User: The target is a serine/threonine protein phosphatase from Brevibacillus.

Target sequence: MPHYIEHGPYLFVHAGIRPGIALASQQPYDLLAIREEFWHSAAQFERVIVFGHTPTHRMGAAPGEIWIRPDRIGIDTGAKHGLRLTLVDLTCRKSYSCSTKEKGTYTDFRMAAWGKNEGCEN

Starting nanobody, numbered sequentially rather than by an antibody scheme: QVQLVESGGGLVQAGDSLRLSCAASGRTSSIYIMAWFRQAPGKEREFVAAILLSDGKTYYADSVRGRFTISKDNAKNTVNLRMNSLKSEDTAIYYCAATLFHPFKYVNSPGFYLYWGQGTQVTVSS

Structure prediction before any mutation:
């Protein structure tokens, strides 16, 4: 299993990358476990990094919402914490989510736009 | 949300000039790059030109370099594409696109852009 996947302008990784370190030199522990040193960093990254591991509400997003910055997209909306399970559509710039509260798990389906692409309108 | 509206398309003869405009409205303060793409029938959408709104730096596809000029009007959140010396190969639907993402080495990638207009047809006859 690769620790990260590159696709066009995007880099997909479980937790993030350590700022200031070339991608080829990243340590596996950081790719799997890094938190504030990555998401709160003032560094500018060369790709738009799509990551999980740190729930978005801990980074200042509203509960259940994705976290978007100029070079980073946090997609872990806290499913394991009883908040939301979220699917992110990078092509159509939408998110689809449902509740993971113990009562009402997989209910309260929501869709939100975080961008727009032709042919992808509701 | 950001809305993009293109204008200025039409039918022209080879050698003519044409000016396209793209107006951005809505939550425009975070837009970092605006660009033009085009799509001819049966072909994939291809990059034409881009401009960074912060400092006006421009990027062009090789096929249009020296003939097309992208420019911005920051007061109106508008970018323009002046197309000179048009060729039949320039016939396409022209799309305006915008992104808030900063990694500018991907300016030529459609997947980099978050917002797209509906397109305006440019037809160049011989």
């Amino acid at each position: 299993m690769p620790h990260y996947i590159e696709h066009g302008p995007y880099l997909f990784v479980h937790a993030g990358i350590r700022p200031g370190i070339a991608l080829a030199s990243q340590q596996p522990y950081d790719l799997l476990a890094i938190r504030e040193e990555f998401w709160h960093s003032a560094a500018q990254f060369e790709r738009v990094i799509v990551f999980g591991h740190t729930p978005t509400h801990r980074m200042g997003a509203a509960p259940g919402e994705i976290w978007i910055r100029p070079d980073r997209i946090g997609i872990d909306t806290g499913a394991k914490h009883g908040l939301r399970l979220t699917l992110v559509d990078l092509t159509c710039r939408k998110s689809y989510s449902c509740s993971t509260k113990e009562k009402g798990t997989y209910t309260d389906f929501r869709m939100a736009a975080w961008g727009k692409n032709e042919g992808c309108e509701n | 949300q950001v809305q993009l509206v293109e204008s200025g398309g039409g039918l022209v003869q080879a050698g003519d000039s044409l000016r396209l405009s793209c107006a951005a409205s809505g939550r425009t303060s975070s837009i970092y790059i605006m660009a033009w793409f085009r799509q001819a029938p049966g072909k994939e959408r291809e990059f034409v030109a881009a401009i960074l709104l912060s400092d006006g730096k421009t990027y062009y596809a090789d096929s249009v370099r020296g003939r097309f000029t992208i420019s911005k009007d920051n007061a109106k959140n508008t970018v323009n594409l002046r197309m000179n010396s048009l060729k039949s190969e320039d016939t396409a639907i022209y799309y305006c696109a915008a992104t808030l993402f900063h990694p500018f080495k991907y300016v030529n990638s459609p997947g980099f852009y978050l917002y797209w207009g509906q397109g305006t047809q440019v037809t160049v006859s011989s």

Every structure and outcome here is predicted, and none comes from measurement.

What does the first trial, F101Q+Y106F+P110L+L114I in the binder's CDR3, do?

Reply: The modelled interface deteriorates, so the starting design remains the template, the best design so far. In it, binder F101 packs against target V48, P70 and I73, binder Y106 hydrogen-bonds to target R47, and binder L114 rests on target R93 and W114. Binder P110 has no steady contact. Putting polar glutamine on a hydrophobic patch may be costly, but the variant has no reliable pose to confirm it.

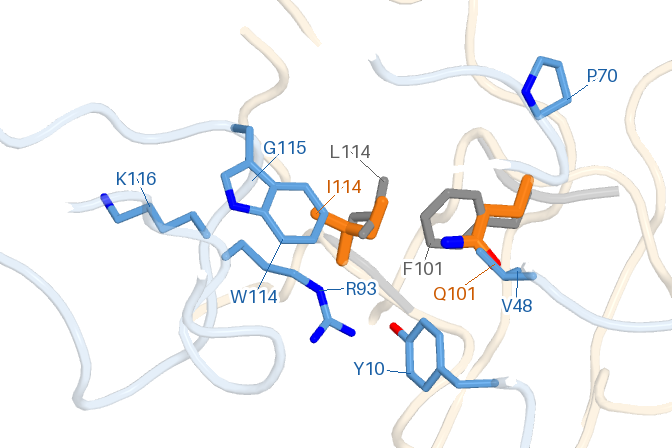
F101Q and L114I overlaid on the template's pose near target V48, P70, R93 and W114, with old side chains gray, new ones orange and target residues blue. The close-ups each come from a single predicted structure, whose polar contacts are dashed; the discussion ignores those that don't recur across predictions.

User: What about F101S+G111A+Y113A+L114P?

Reply: This also makes the modelled interface deteriorate, and the binder's placement is uncertain. In the template, the backbone of binder G111 hydrogen-bonds to target Y10 and R93, that of binder L114 pairs with target K116, and binder Y113 grazes target R93. Proline cannot donate a backbone hydrogen bond and serine is far smaller than phenylalanine, so either could contribute.

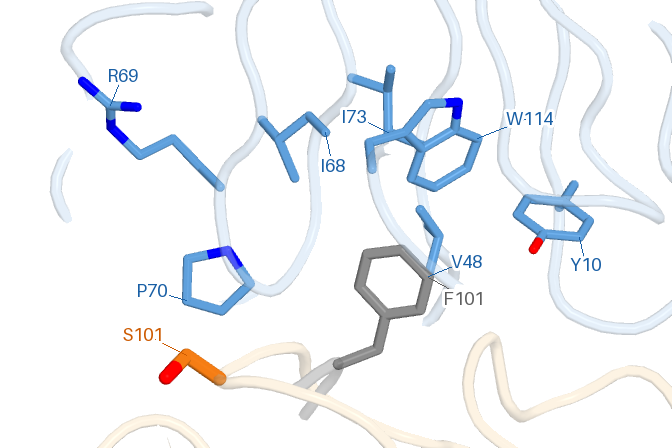
F101S overlaid on the template's pose among target V48, P70 and I73.

User: How does L100F+Y106F+P110S fare?

Reply: The modelled interface is about unchanged, and the template stays. Binder F100 packs against target I68, which leucine only brushed, and binder S110 just reaches target R93. Binder F106 keeps the packing on target G8, P9 and R47 but, lacking a hydroxyl, loses the hydrogen bond to R47. That bond may be dispensable, or the gains may offset it.

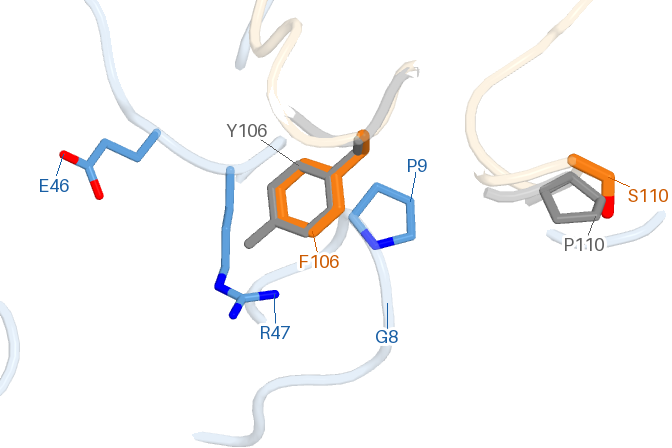
Y106F and P110S with target G8, P9, E46 and R47.

User: And F101L+K105T+Y113W+Y115S?

Reply: The modelled interface deteriorates. Threonine cannot keep the salt bridge from binder K105 to target E46, and the binder gives up the rings of F101, on the hydrophobic patch, and Y115, against target G115. With no dependable pose, the new contacts are unknown, including those of binder W113.

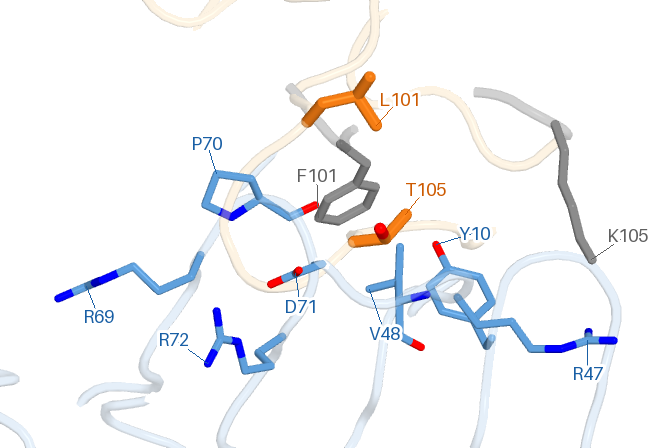
F101L and K105T overlaid on the template's pose near target R47, V48 and P70.

User: What happens with F101L+H102D+F104W+S109A?

Reply: Again the modelled interface deteriorates, with no clear placement of the binder. In the template, binder H102 packs against target P70 and shares a backbone hydrogen bond with it, while binder F104 and S109 make little or no contact. That points tentatively to the mutations at 101 and 102.

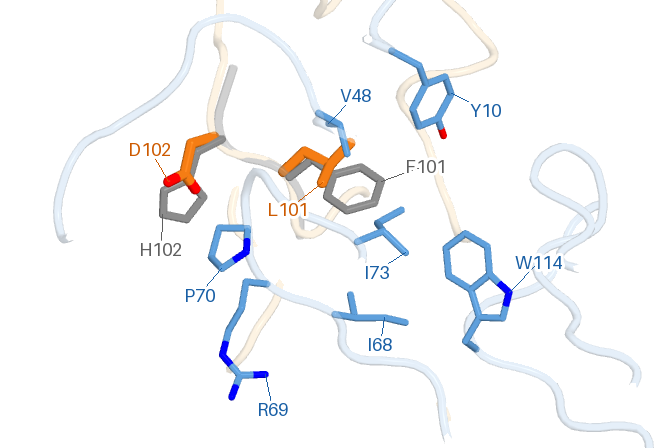
F101L and H102D overlaid on the template's pose beside target V48, P70 and I73.

User: What does F112L do alone?

Reply: It improves the modelled interface and enters the template. Both phenylalanine and leucine at this CDR3 position pack against target P9, so the contacts do not explain the gain. The smaller side chain may simply fit more comfortably.

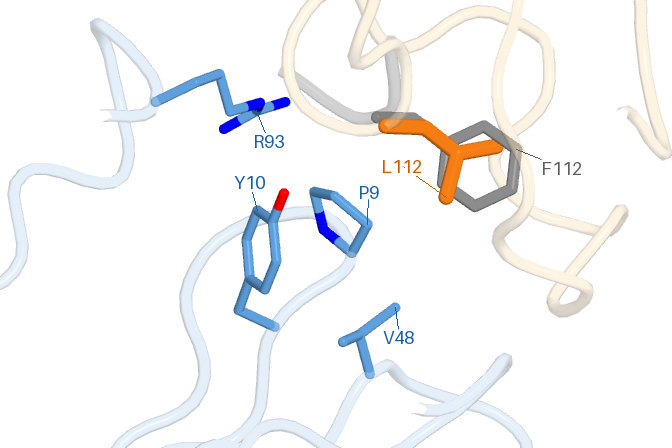
F112L with target P9, Y10, V48 and R93.

User: From there, what about S109R+G111L+L112A+L114F?

Reply: The modelled interface deteriorates sharply, and no trustworthy pose emerges. Alanine trims the binder side chain that lay on target P9, while the other mutations add bulk near target P9, Y10 and R93. Lost packing and crowding are both plausible.

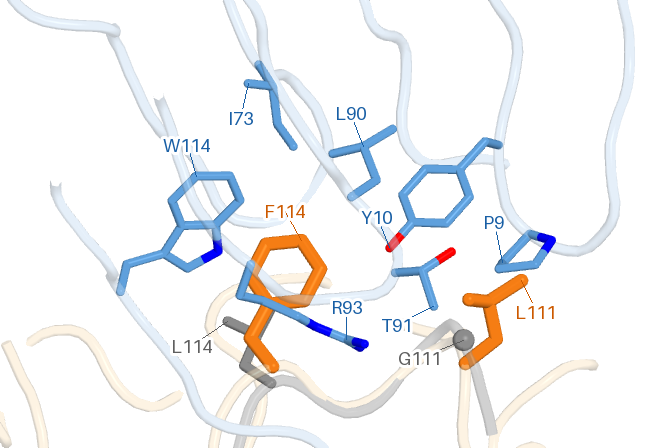
L114F and G111L with target P9, Y10, R93 and W114.

User: How does L100V+Y106W+G111D turn out?

Reply: The modelled interface improves, and all three mutations are carried forward. Binder W106 still covers target G8, P9 and R47, but hydrogen-bonds to the backbone of target E46 instead of to R47. Binder D111 keeps the backbone bonds to target Y10 and R93 and adds packing on P9, and its negative charge may suit the nearby arginine.

Binder V100 only grazes target I68, where leucine packed in the template. Elsewhere, binder H102 gains contacts with target Q44 and D71, while the binder's framework R45 loses packing on target E118. No single mutation can take the credit.

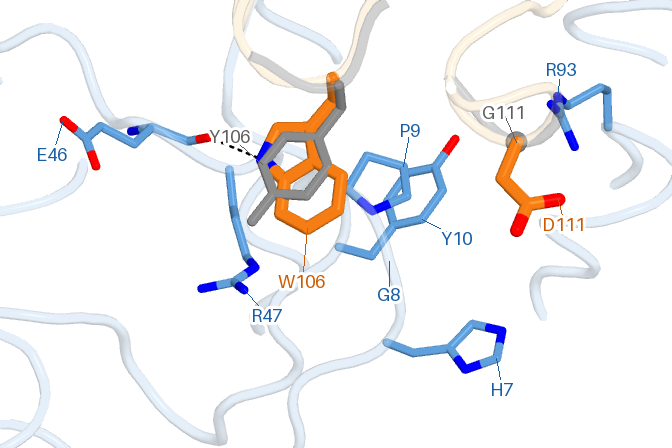
Y106W and G111D with target G8, P9, Y10, E46, R47 and R93.

User: What of Y32Q+L53W+H102S+F104W, which spans all three CDRs?

Reply: The modelled interface improves, making this the template. In CDR1, binder Q32 lies against target P70 as tyrosine did. Binder S102 keeps the backbone bond to target P70 but sheds histidine's other contacts with target Q44, P70 and D71. Binder positions 53, in CDR2, and 104, in CDR3, have no steady contact before or after. The contacts leave this gain unexplained.

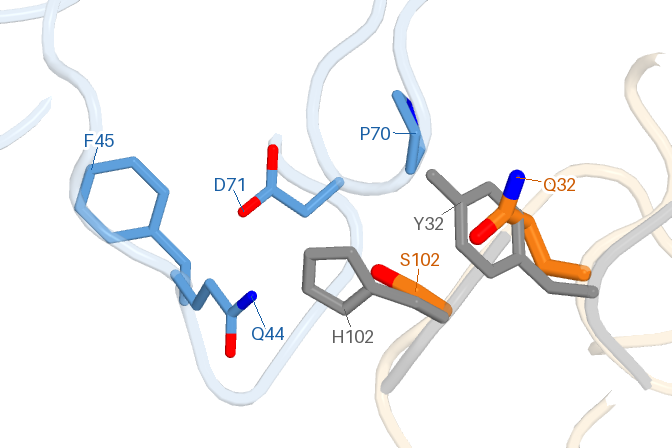
H102S and Y32Q with target Q44, F45, P70 and D71.

User: What is the result of S102W+P103Y+L114V?

Reply: The modelled interface deteriorates greatly. In the template, binder P103 nestles among target E46, R47, V48 and D71, next to the backbone bond made by binder S102. Two large rings may not fit there, and valine shortens the side chain lying on target R93 and W114, but the variant's pose is too uncertain to tell.

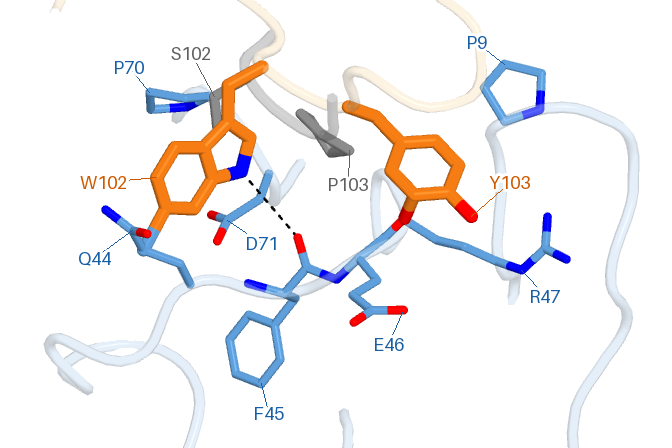
P103Y and S102W with target E46, R47, P70 and D71.

User: And P103D+W106N+D111W?

Reply: The modelled interface deteriorates severely, leaving no convincing pose. Aspartate at binder 103 would face the acidic target E46 and D71, asparagine removes the ring over target G8, P9 and R47, and tryptophan could crowd the backbone bonds to target Y10 and R93. Any of these might hurt.

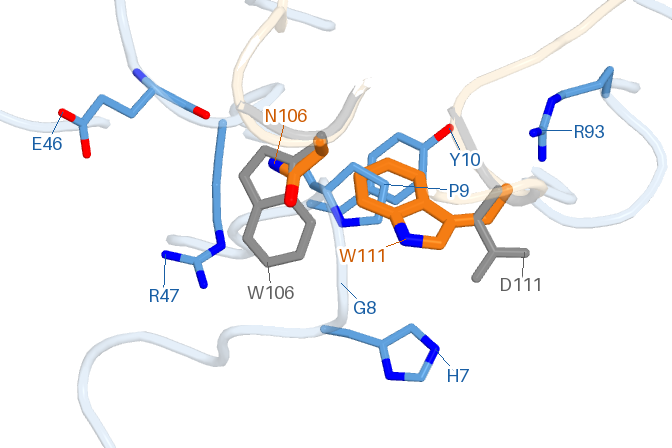
D111W and W106N overlaid on the template's pose near target G8, P9, Y10, R47 and R93.

User: What does P103G do by itself?

Reply: It makes the modelled interface deteriorate sharply. Proline's packing on target E46, R47, V48 and D71 dwindles to a light touch on E46. Binder K105 and W106 gain packing on target E46, and the tryptophan's hydrogen bond moves to the backbone of target G8. This isolates binder P103 as important, probably because it both fills the site and stiffens the loop.

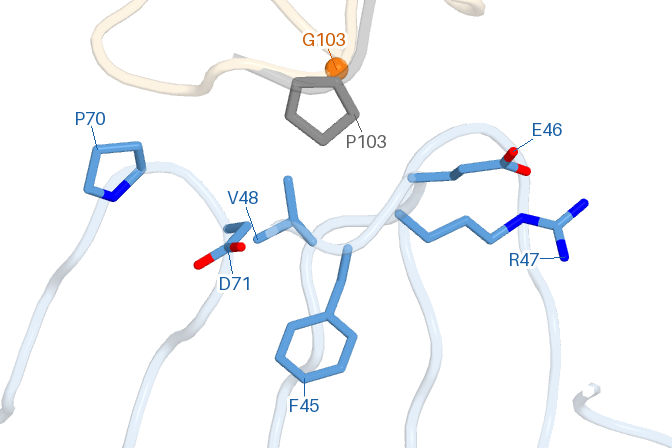
P103G with target E46, R47, V48 and D71.

User: How about F101G+D111R+L114M?

Reply: A large deterioration of the modelled interface follows, and the binder cannot be placed reliably. In this template, binder F101 contacts target Y10 and W114 as well as V48, P70 and I73, and glycine has no side chain to offer them. Arginine at binder 111 could also repel target R93. The effect of methionine cannot be separated.

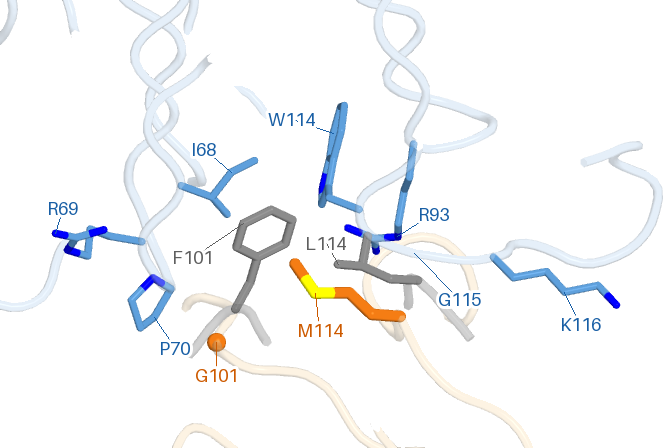
L114M and F101G with target I68, P70, R93 and W114.

User: What comes of V100Y+K105R+L112V+L114F?

Reply: The modelled interface deteriorates markedly. Binder Y100 gains packing on target I68, R69 and P70, and binder V112 still meets target P9. However, binder R105 trades the salt bridge with target E46 for a place near the like-charged target R47. Binder F114 keeps its packing but loses the backbone bond to target K116. Binder F101 also leaves target P70, and binder D111 loses its hold on target P9 and Y10. These losses seem to outweigh the added packing.

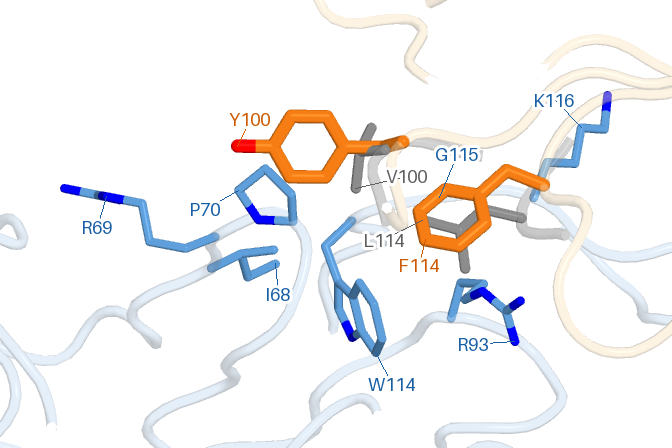
L114F and V100Y with target I68, R69, P70, R93, W114 and K116.

User: What about F101L+S102I+Y113L+L114Y?

Reply: The modelled interface deteriorates steeply. In the template, binder S102, Y113 and L114 make backbone hydrogen bonds to target P70, R93 and K116, respectively. New side chains could disturb these by shifting the loop, on top of losing the ring at 101, though there is no credible pose to check.

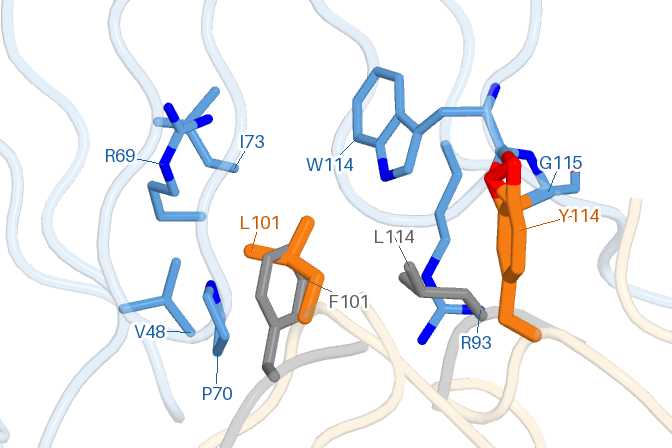
F101L and L114Y with target V48, P70, I73, R93 and W114.

User: And F101L+S102P+D111N?

Reply: Here too the modelled interface deteriorates greatly, and the pose is unresolved. Proline may disrupt the backbone bond from binder 102 to target P70, asparagine removes a negative charge near target R93, and leucine offers the hydrophobic patch less surface.

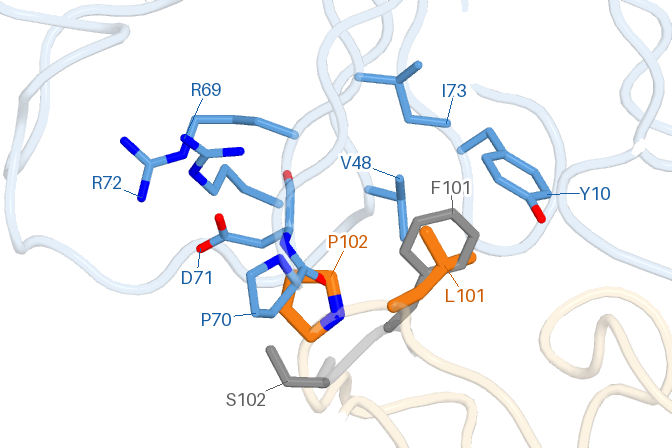
F101L and S102P overlaid on the template's pose near target V48, P70, D71 and I73.

User: What does F101L do on its own?

Reply: The modelled interface deteriorates. Binder L101 retains target Y10, V48 and I73 but misses target P70 and W114. Binder Q32 also loses target P70, and binder P103 loses target D71. Hydrophobic character alone appears insufficient, as the ring spans a patch that leucine only partly covers.

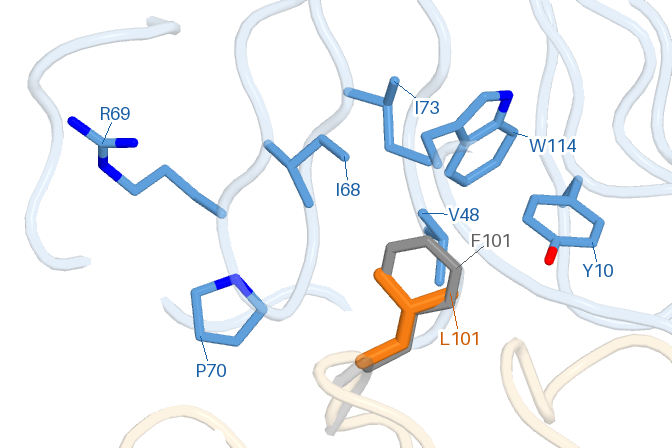
F101L with target Y10, V48, P70, I73 and W114.

User: How does F101L+P103V+W106Y+L114F fare?

Reply: The modelled interface deteriorates, so the template stands. Binder V103 and F114 preserve their predecessors' contacts, and binder Y106 keeps its packing while hydrogen-bonding to target R47 instead of E46. Binder L101 misses target I73 and W114. Since F101L alone gives a similar outcome, it may account for much of this one.

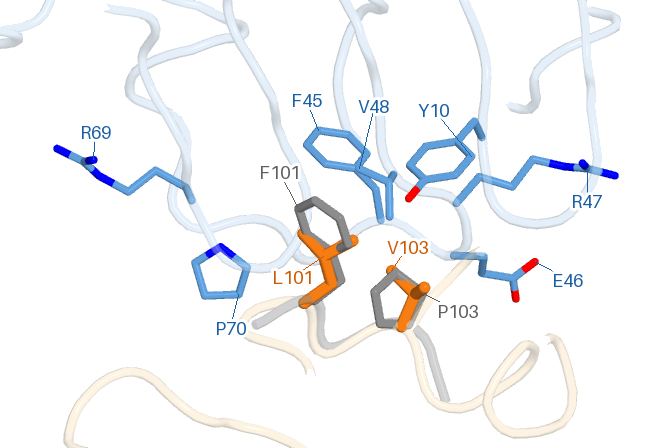
P103V and F101L with target Y10, E46, R47, V48 and P70.

User: Which design is best overall, and what does this target want from a binder?

Reply: The best carries Y32Q+L53W+L100V+H102S+F104W+Y106W+G111D+F112L. Its modelled interface is much improved over the start, though predicted with only moderate confidence.

Its sequence: QVQLVESGGGLVQAGDSLRLSCAASGRTSSIQIMAWFRQAPGKEREFVAAILWSDGKTYYADSVRGRFTISKDNAKNTVNLRMNSLKSEDTAIYYCAATVFSPWKWVNSPDLYLYWGQGTQVTVSS

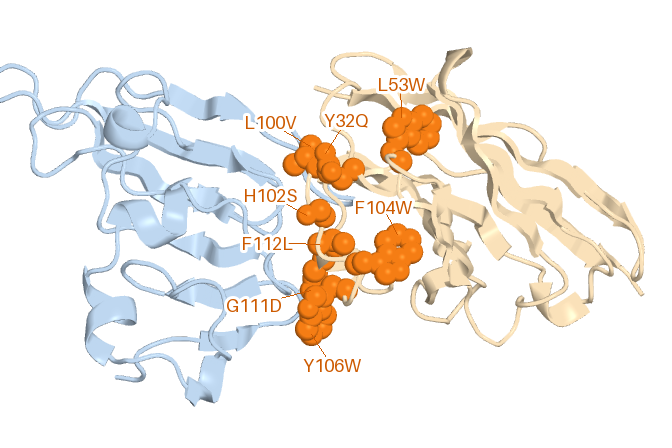
The final complex, with the target pale blue, the binder pale orange and side chains that differ from the start as orange spheres.

The predictions favor an interface carried by CDR3. Single mutations give the clearest evidence: phenylalanine over leucine at binder 101, spanning target Y10, V48, P70, I73 and W114; proline over glycine at binder 103, among target E46, R47, V48 and D71; and leucine over phenylalanine at binder 112, against target P9.

Combined mutations suggest an aromatic residue at binder 106 over target G8, P9 and R47, lysine at binder 105 for target E46, and aspartate at binder 111 near target R93. The favored loop also keeps backbone hydrogen bonds from binder S102, D111, Y113 and L114 to target P70, Y10, R93 and K116, while framework R45 forms a salt bridge with target E118.

The predictions argue against shrinking binder F101 or putting glycine at 103. Less certainly, they disfavor bulky or acidic residues at 103, arginine at 105, and large or positive side chains at 111. Every trial replacing binder L114 fares worse, but always alongside other mutations, so keeping leucine there is the cautious choice.